Scientist: The target is a bacterial DUF7700 domain-containing protein: MSLSRTFEAGNIWLTVEYRHFGGDEGYDIRVYSRINGNPRQILRFDCFRYQPHYHYDPLGRDERVELAGYGMSDAILWTLKQLTYHLPEMLTQAGYPDVAAGVQPEAVREAVAKLEEHLTAVLGRS

The starting binder is a nanobody: QVQLVESGGGLVQAEGSLRLSCLVSGDKFSVLELGWYRQAPGKQREFVARILVVSGIKYADSVRGRFTISKDNSKKTLYLQMGSLQPEDTAVYYCRLIILGSYWGQGTQVTVSS

Numbering runs sequentially along each chain, not by an antibody scheme. Where is the site?

Colleague: It lies on the target's helical stretches M72 to T84 and R109 to G124, plus S126 at the chain's end. The starting nanobody has no reliable pose there. All structures and shifts in binding here are predictions, not measurements. Each design is compared with its parent, the best so far.

Scientist: Where does L32I, in the binder's CDR1, stand against the parent?

Colleague: Behind it, as predicted. Isoleucine moves the branch closer to the backbone, but neither design docks reliably, so contacts offer no explanation.

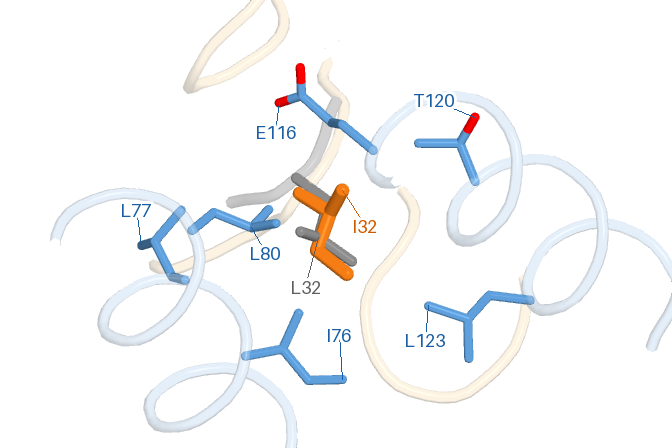
L32I beside target I76, L77, L80 and L123, with the old side chain gray, the new one orange and target residues blue. Each close-up shows one of several predicted models, with close polar atoms joined by dashes; the text goes by what most predictions agree on, which may be fewer bonds.

Scientist: How does L32E fare?

Colleague: Worse, in the prediction. A charge replaces a hydrophobic side chain, and the pose stays uncertain.

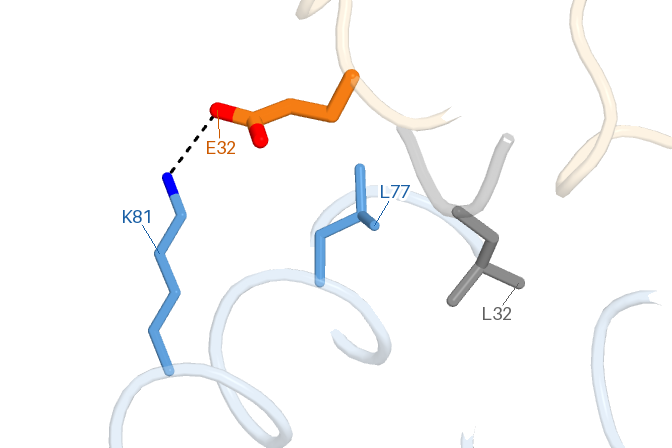
L32E near target L77 and K81, with the old binder laid onto the new pose.

Scientist: Does S55G, in CDR2, improve recognition?

Colleague: No, predicted recognition worsens. Glycine removes a hydroxyl and can loosen a loop, though without a settled pose neither effect can be blamed.

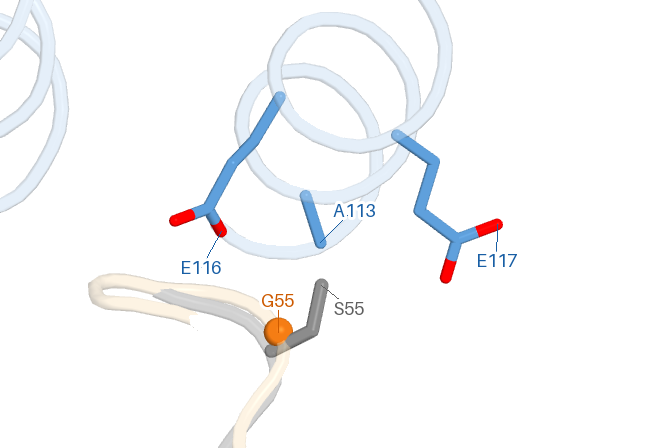
S55G beside target A113, E116 and E117.

Scientist: Should I expect G101Y, in CDR3, to boost binding?

Colleague: No, expect a decline. Adding a large aromatic ring leaves the binder's placement unresolved.

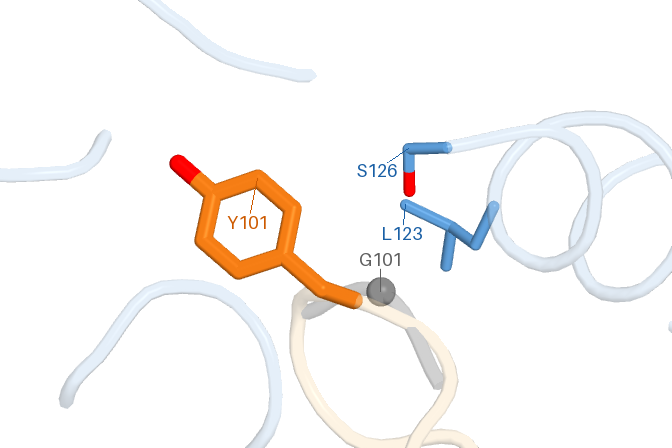
G101Y beside target L123 and S126.

Scientist: Does S102L, next door, make a weaker binder?

Colleague: Yes, it is predicted to be weaker. A small polar side chain becomes larger and greasy, with no trustworthy contacts before or after.

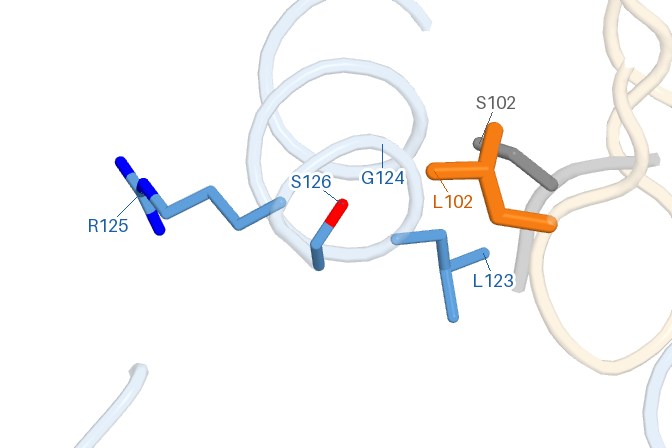
S102L beside target L123 through S126.

Scientist: True or false: S102T would cost some binding.

Colleague: True, predicted binding falls. Threonine keeps the hydroxyl and adds only a methyl, but the docking is too uncertain to show why that hurts.

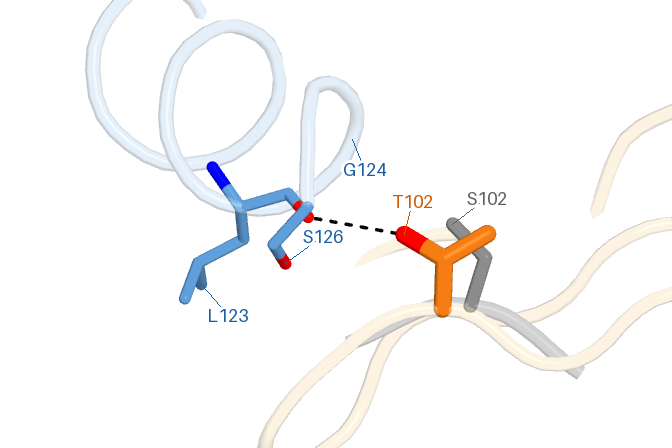
S102T beside target L123, G124 and S126.

Scientist: Where does G101P stand?

Colleague: It is predicted to trail the parent. Proline restricts a backbone that glycine leaves flexible, and still no dependable pose emerges.

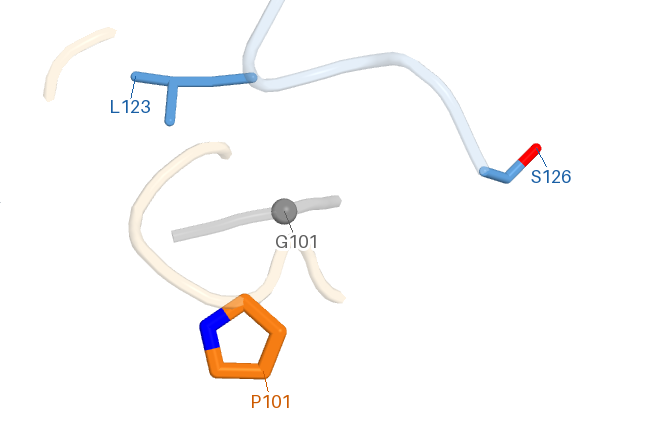
G101P beside target L123 and S126.

Scientist: How does V31A, in CDR1, fare?

Colleague: Far better, by prediction. The binder now settles on the target, with A31 just grazing target L77. So light a contact hardly explains the gain; more likely, losing valine's branches lets the loop fit against the helix. This design becomes the parent.

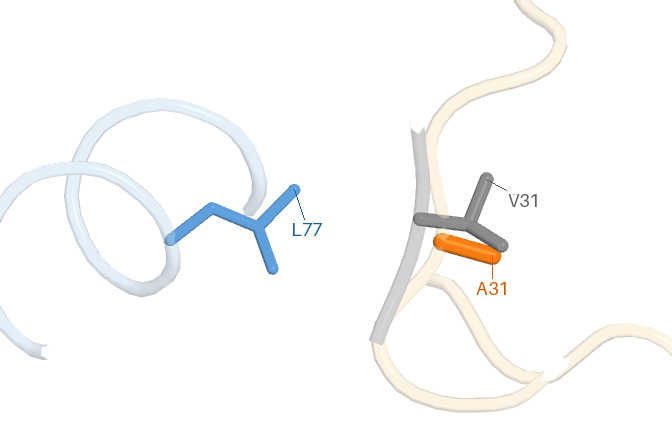
V31A beside target L77.

Scientist: Does S30N, its neighbor, improve recognition?

Colleague: Yes, predicted recognition improves. Serine and asparagine both only brush target L77, but binder V54, in CDR2, now packs against target L80. The benefit may be indirect, through how the binder sits. N30 is carried forward with A31.

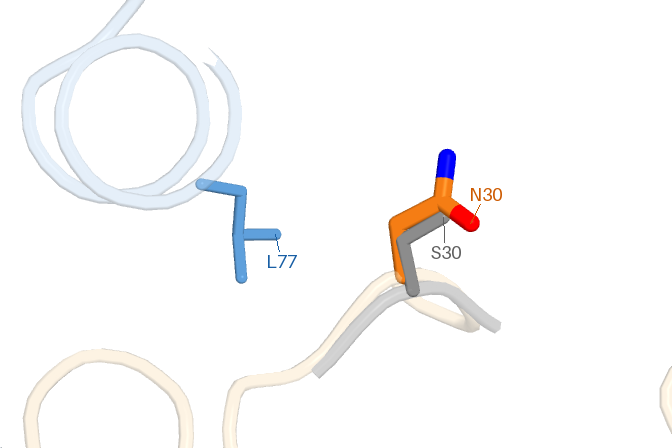
S30N beside target L77.

Scientist: Should I expect a boost from G101S?

Colleague: Yes, a boost is predicted. Glycine makes a backbone hydrogen bond with target L123. Serine instead rests against target S126, and binder S102 gains a backbone-to-backbone hydrogen bond with S126. CDR3 seems to pair better with the target's tail this way. S101 joins the parent.

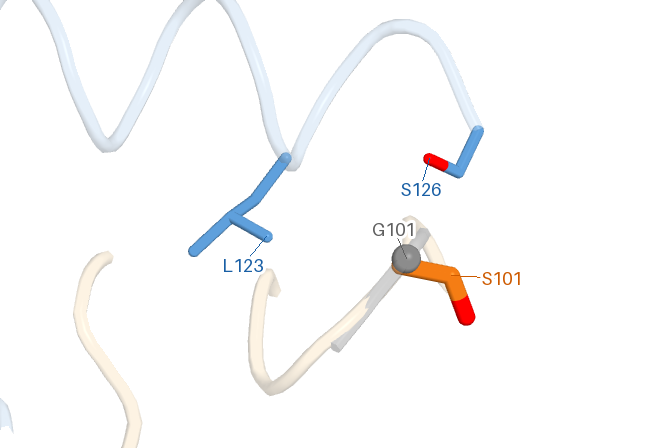
G101S beside target L123 and S126.

Scientist: Does L100Y, also in CDR3, weaken binding?

Colleague: Yes, it is predicted to be far weaker. Leucine lies against target M72 and S73, while tyrosine keeps only M72. Its long, flat ring probably suits that surface less well.

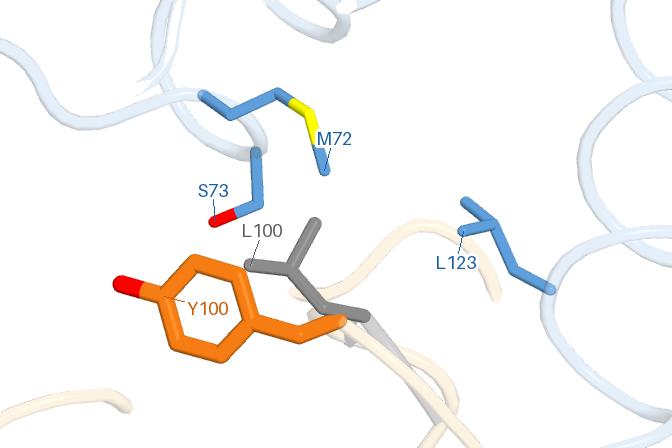
L100Y beside target M72, S73 and L123.

Scientist: True or false: S55F would cost some binding.

Colleague: True, the predicted loss is large. Serine hydrogen-bonds to target E116 through both backbone and side chain. Phenylalanine keeps the backbone bond and touches target A113, but has no hydroxyl to offer the carboxylate. Glycine lacks one too, so both results suggest that the hydroxyl matters.

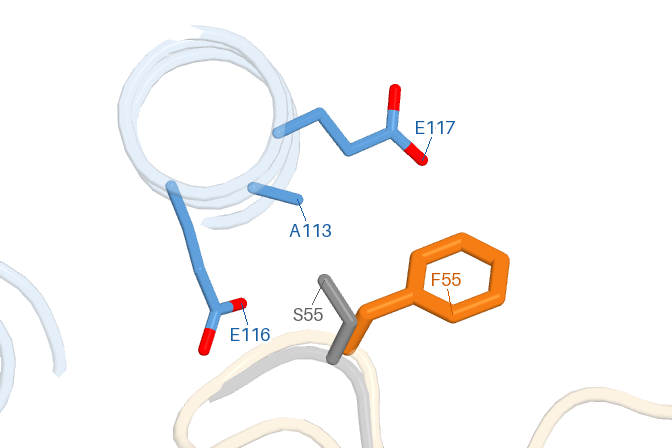
S55F beside target A113, E116 and E117.

Scientist: Where does K28I, in CDR1, stand?

Colleague: Behind the parent, in the prediction. Lysine forms a salt bridge with target D74 and a hydrogen bond with target S73, whereas isoleucine makes no lasting contact. Binder N30 picks up a hydrogen bond to D74, but binder L32 loses its packing on target L123. A neutral partner apparently cannot stand in for the positive charge.

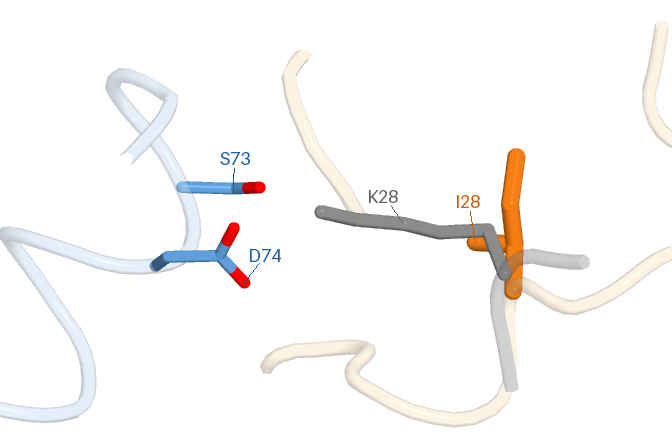
K28I beside target S73 and D74.

Scientist: How does L100P fare?

Colleague: It is predicted to fare far worse. Proline keeps leucine's contacts with target M72 and S73 and adds L123, and binder R96 gains packing on target G124. However, binder L32 loses target L119 and L123, and binder I98 loses G124. The rigid ring may reshape CDR3 and unseat hydrophobic packing nearby.

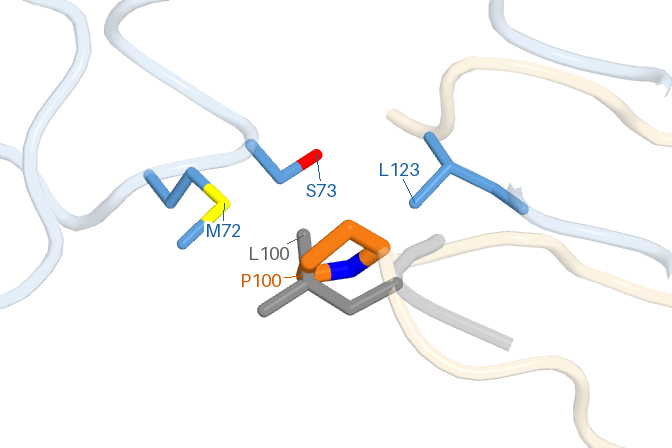
L100P beside target M72, S73 and L123.

Scientist: Does L52H, in CDR2, improve recognition?

Colleague: No, predicted recognition worsens sharply. Leucine lies against target E116, and with histidine the binder has no reliable pose. A polar ring might seem a natural partner for glutamate, but leucine's shape and nonpolar surface may be what this spot needs.

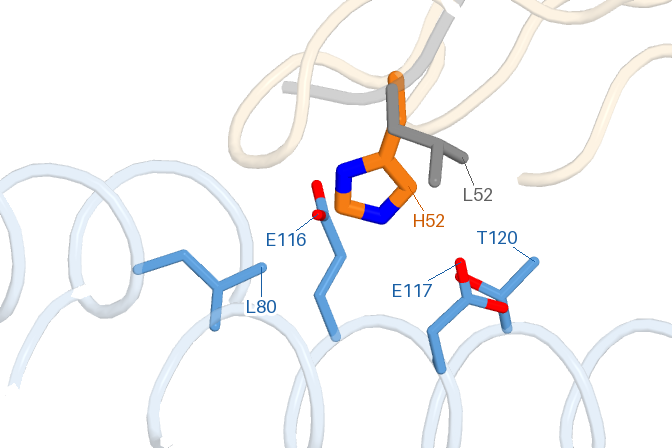
L52H near target L80, E116, E117 and T120, with the variant laid onto the earlier design's pose.

Scientist: Should I expect I98V, in CDR3, to boost binding?

Colleague: No, expect about the same. Valine keeps isoleucine's packing on target L123 and G124 and adds T120, while binder S102 gains packing on G124. Either branched hydrophobic side chain seems to serve. The parent keeps I98.

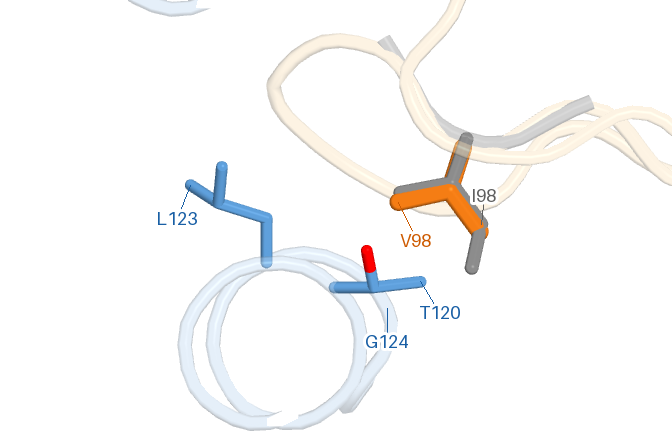
I98V beside target T120, L123 and G124.

Scientist: Does A31L make a weaker binder?

Colleague: Yes, far weaker by prediction. Alanine's light touch on target L77 gives way to an uncertain pose, as with the original valine. Both larger side chains point to limited room here.

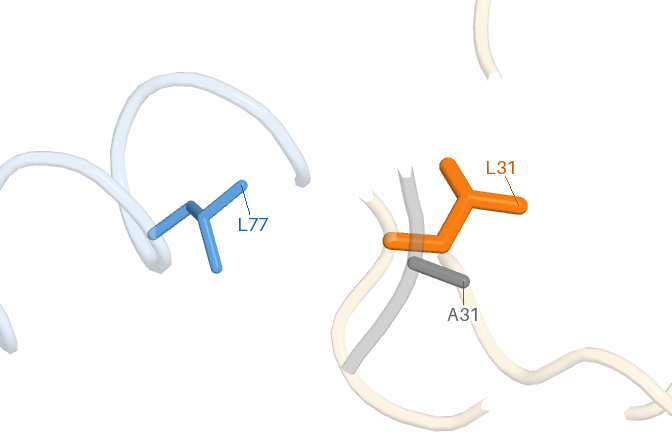
A31L beside target L77.

Scientist: True or false: S101Y would cost some binding.

Colleague: True, predicted binding drops. Both residues rest against target S126, so the contacts do not explain it. Tyrosine also loses to glycine here, suggesting that bulk is unhelpful.

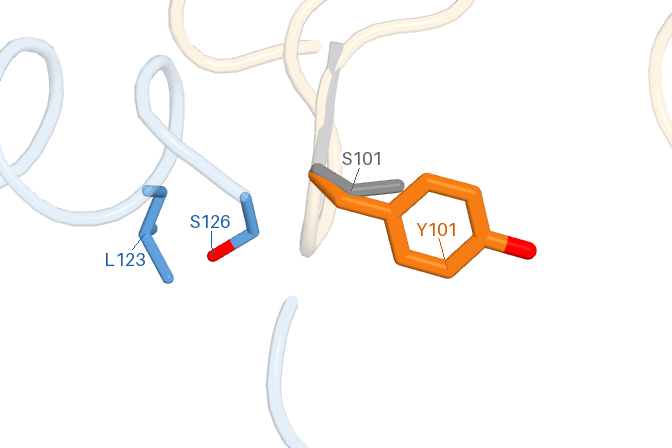
S101Y beside target L123 and S126.

Scientist: Where does S102R stand?

Colleague: Far behind the parent, as predicted. Serine hydrogen-bonds to the backbone of target G124 and pairs backbone to backbone with target S126. With arginine, the pose becomes unreliable. Since leucine and even threonine also do worse than serine, the position seems to need a very small side chain with a hydroxyl.

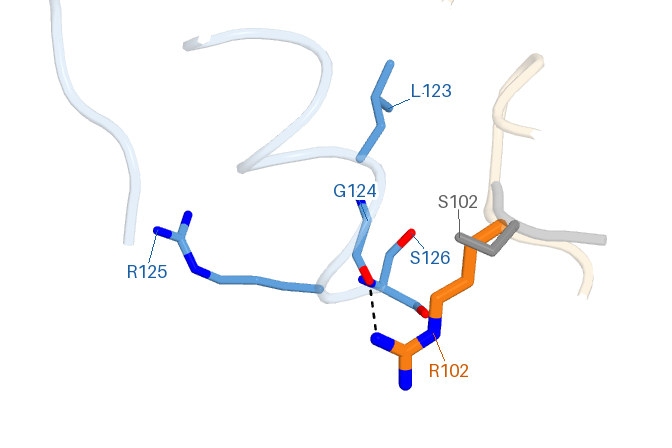
S102R beside target L123 through S126.

Scientist: Which design is best overall?

Colleague: The one carrying V31A, S30N and G101S. It is predicted to bind far better than the start, with a confidently modelled interface: QVQLVESGGGLVQAEGSLRLSCLVSGDKFNALELGWYRQAPGKQREFVARILVVSGIKYADSVRGRFTISKDNSKKTLYLQMGSLQPEDTAVYYCRLIILSSYWGQGTQVTVSS

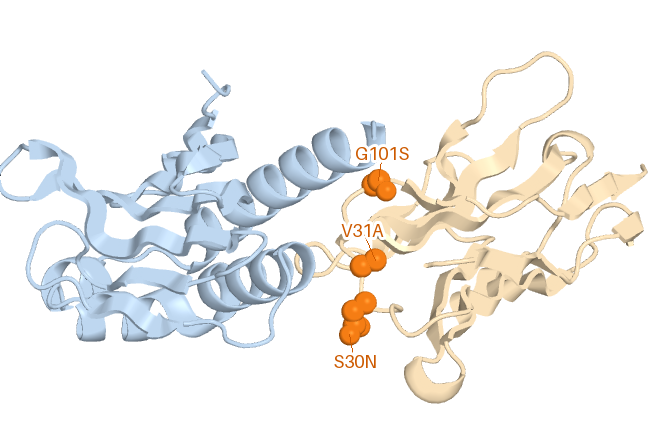
The whole final complex, with the target pale blue, the binder pale orange and side chains that differ from the start as orange spheres.

Scientist: What does this target want from a binder?

Colleague: The predictions favor hydrophobic packing on its helices, flanked by polar contacts. Binder L32 covers target I76, L77, L119 and L123, and does better than isoleucine or glutamate, though those comparisons lack reliable poses. Leucine is also preferred at binder 100, against target M72 and S73, and at 52, against target E116. Binder 98 accepts isoleucine or valine. Binder V53 packs on target K81, and V54 on L80, T84 and V112, though neither is varied here.

For polar contacts, they favor lysine at binder 28 for target D74, and serine at 55 for target E116, which also takes hydrogen bonds from the CDR2 backbone. Serines at binder 101 and 102 suit the target's tail. Binder R50 forms a salt bridge with target E117, and R96 bonds to the backbone of target G124, both likewise untested.

Alanine is favored at binder 31, with asparagine beside it at 30. The predictions argue against bulk at 31, 55, 101 and 102, rings at 52 and 100, and giving up the charge at 28.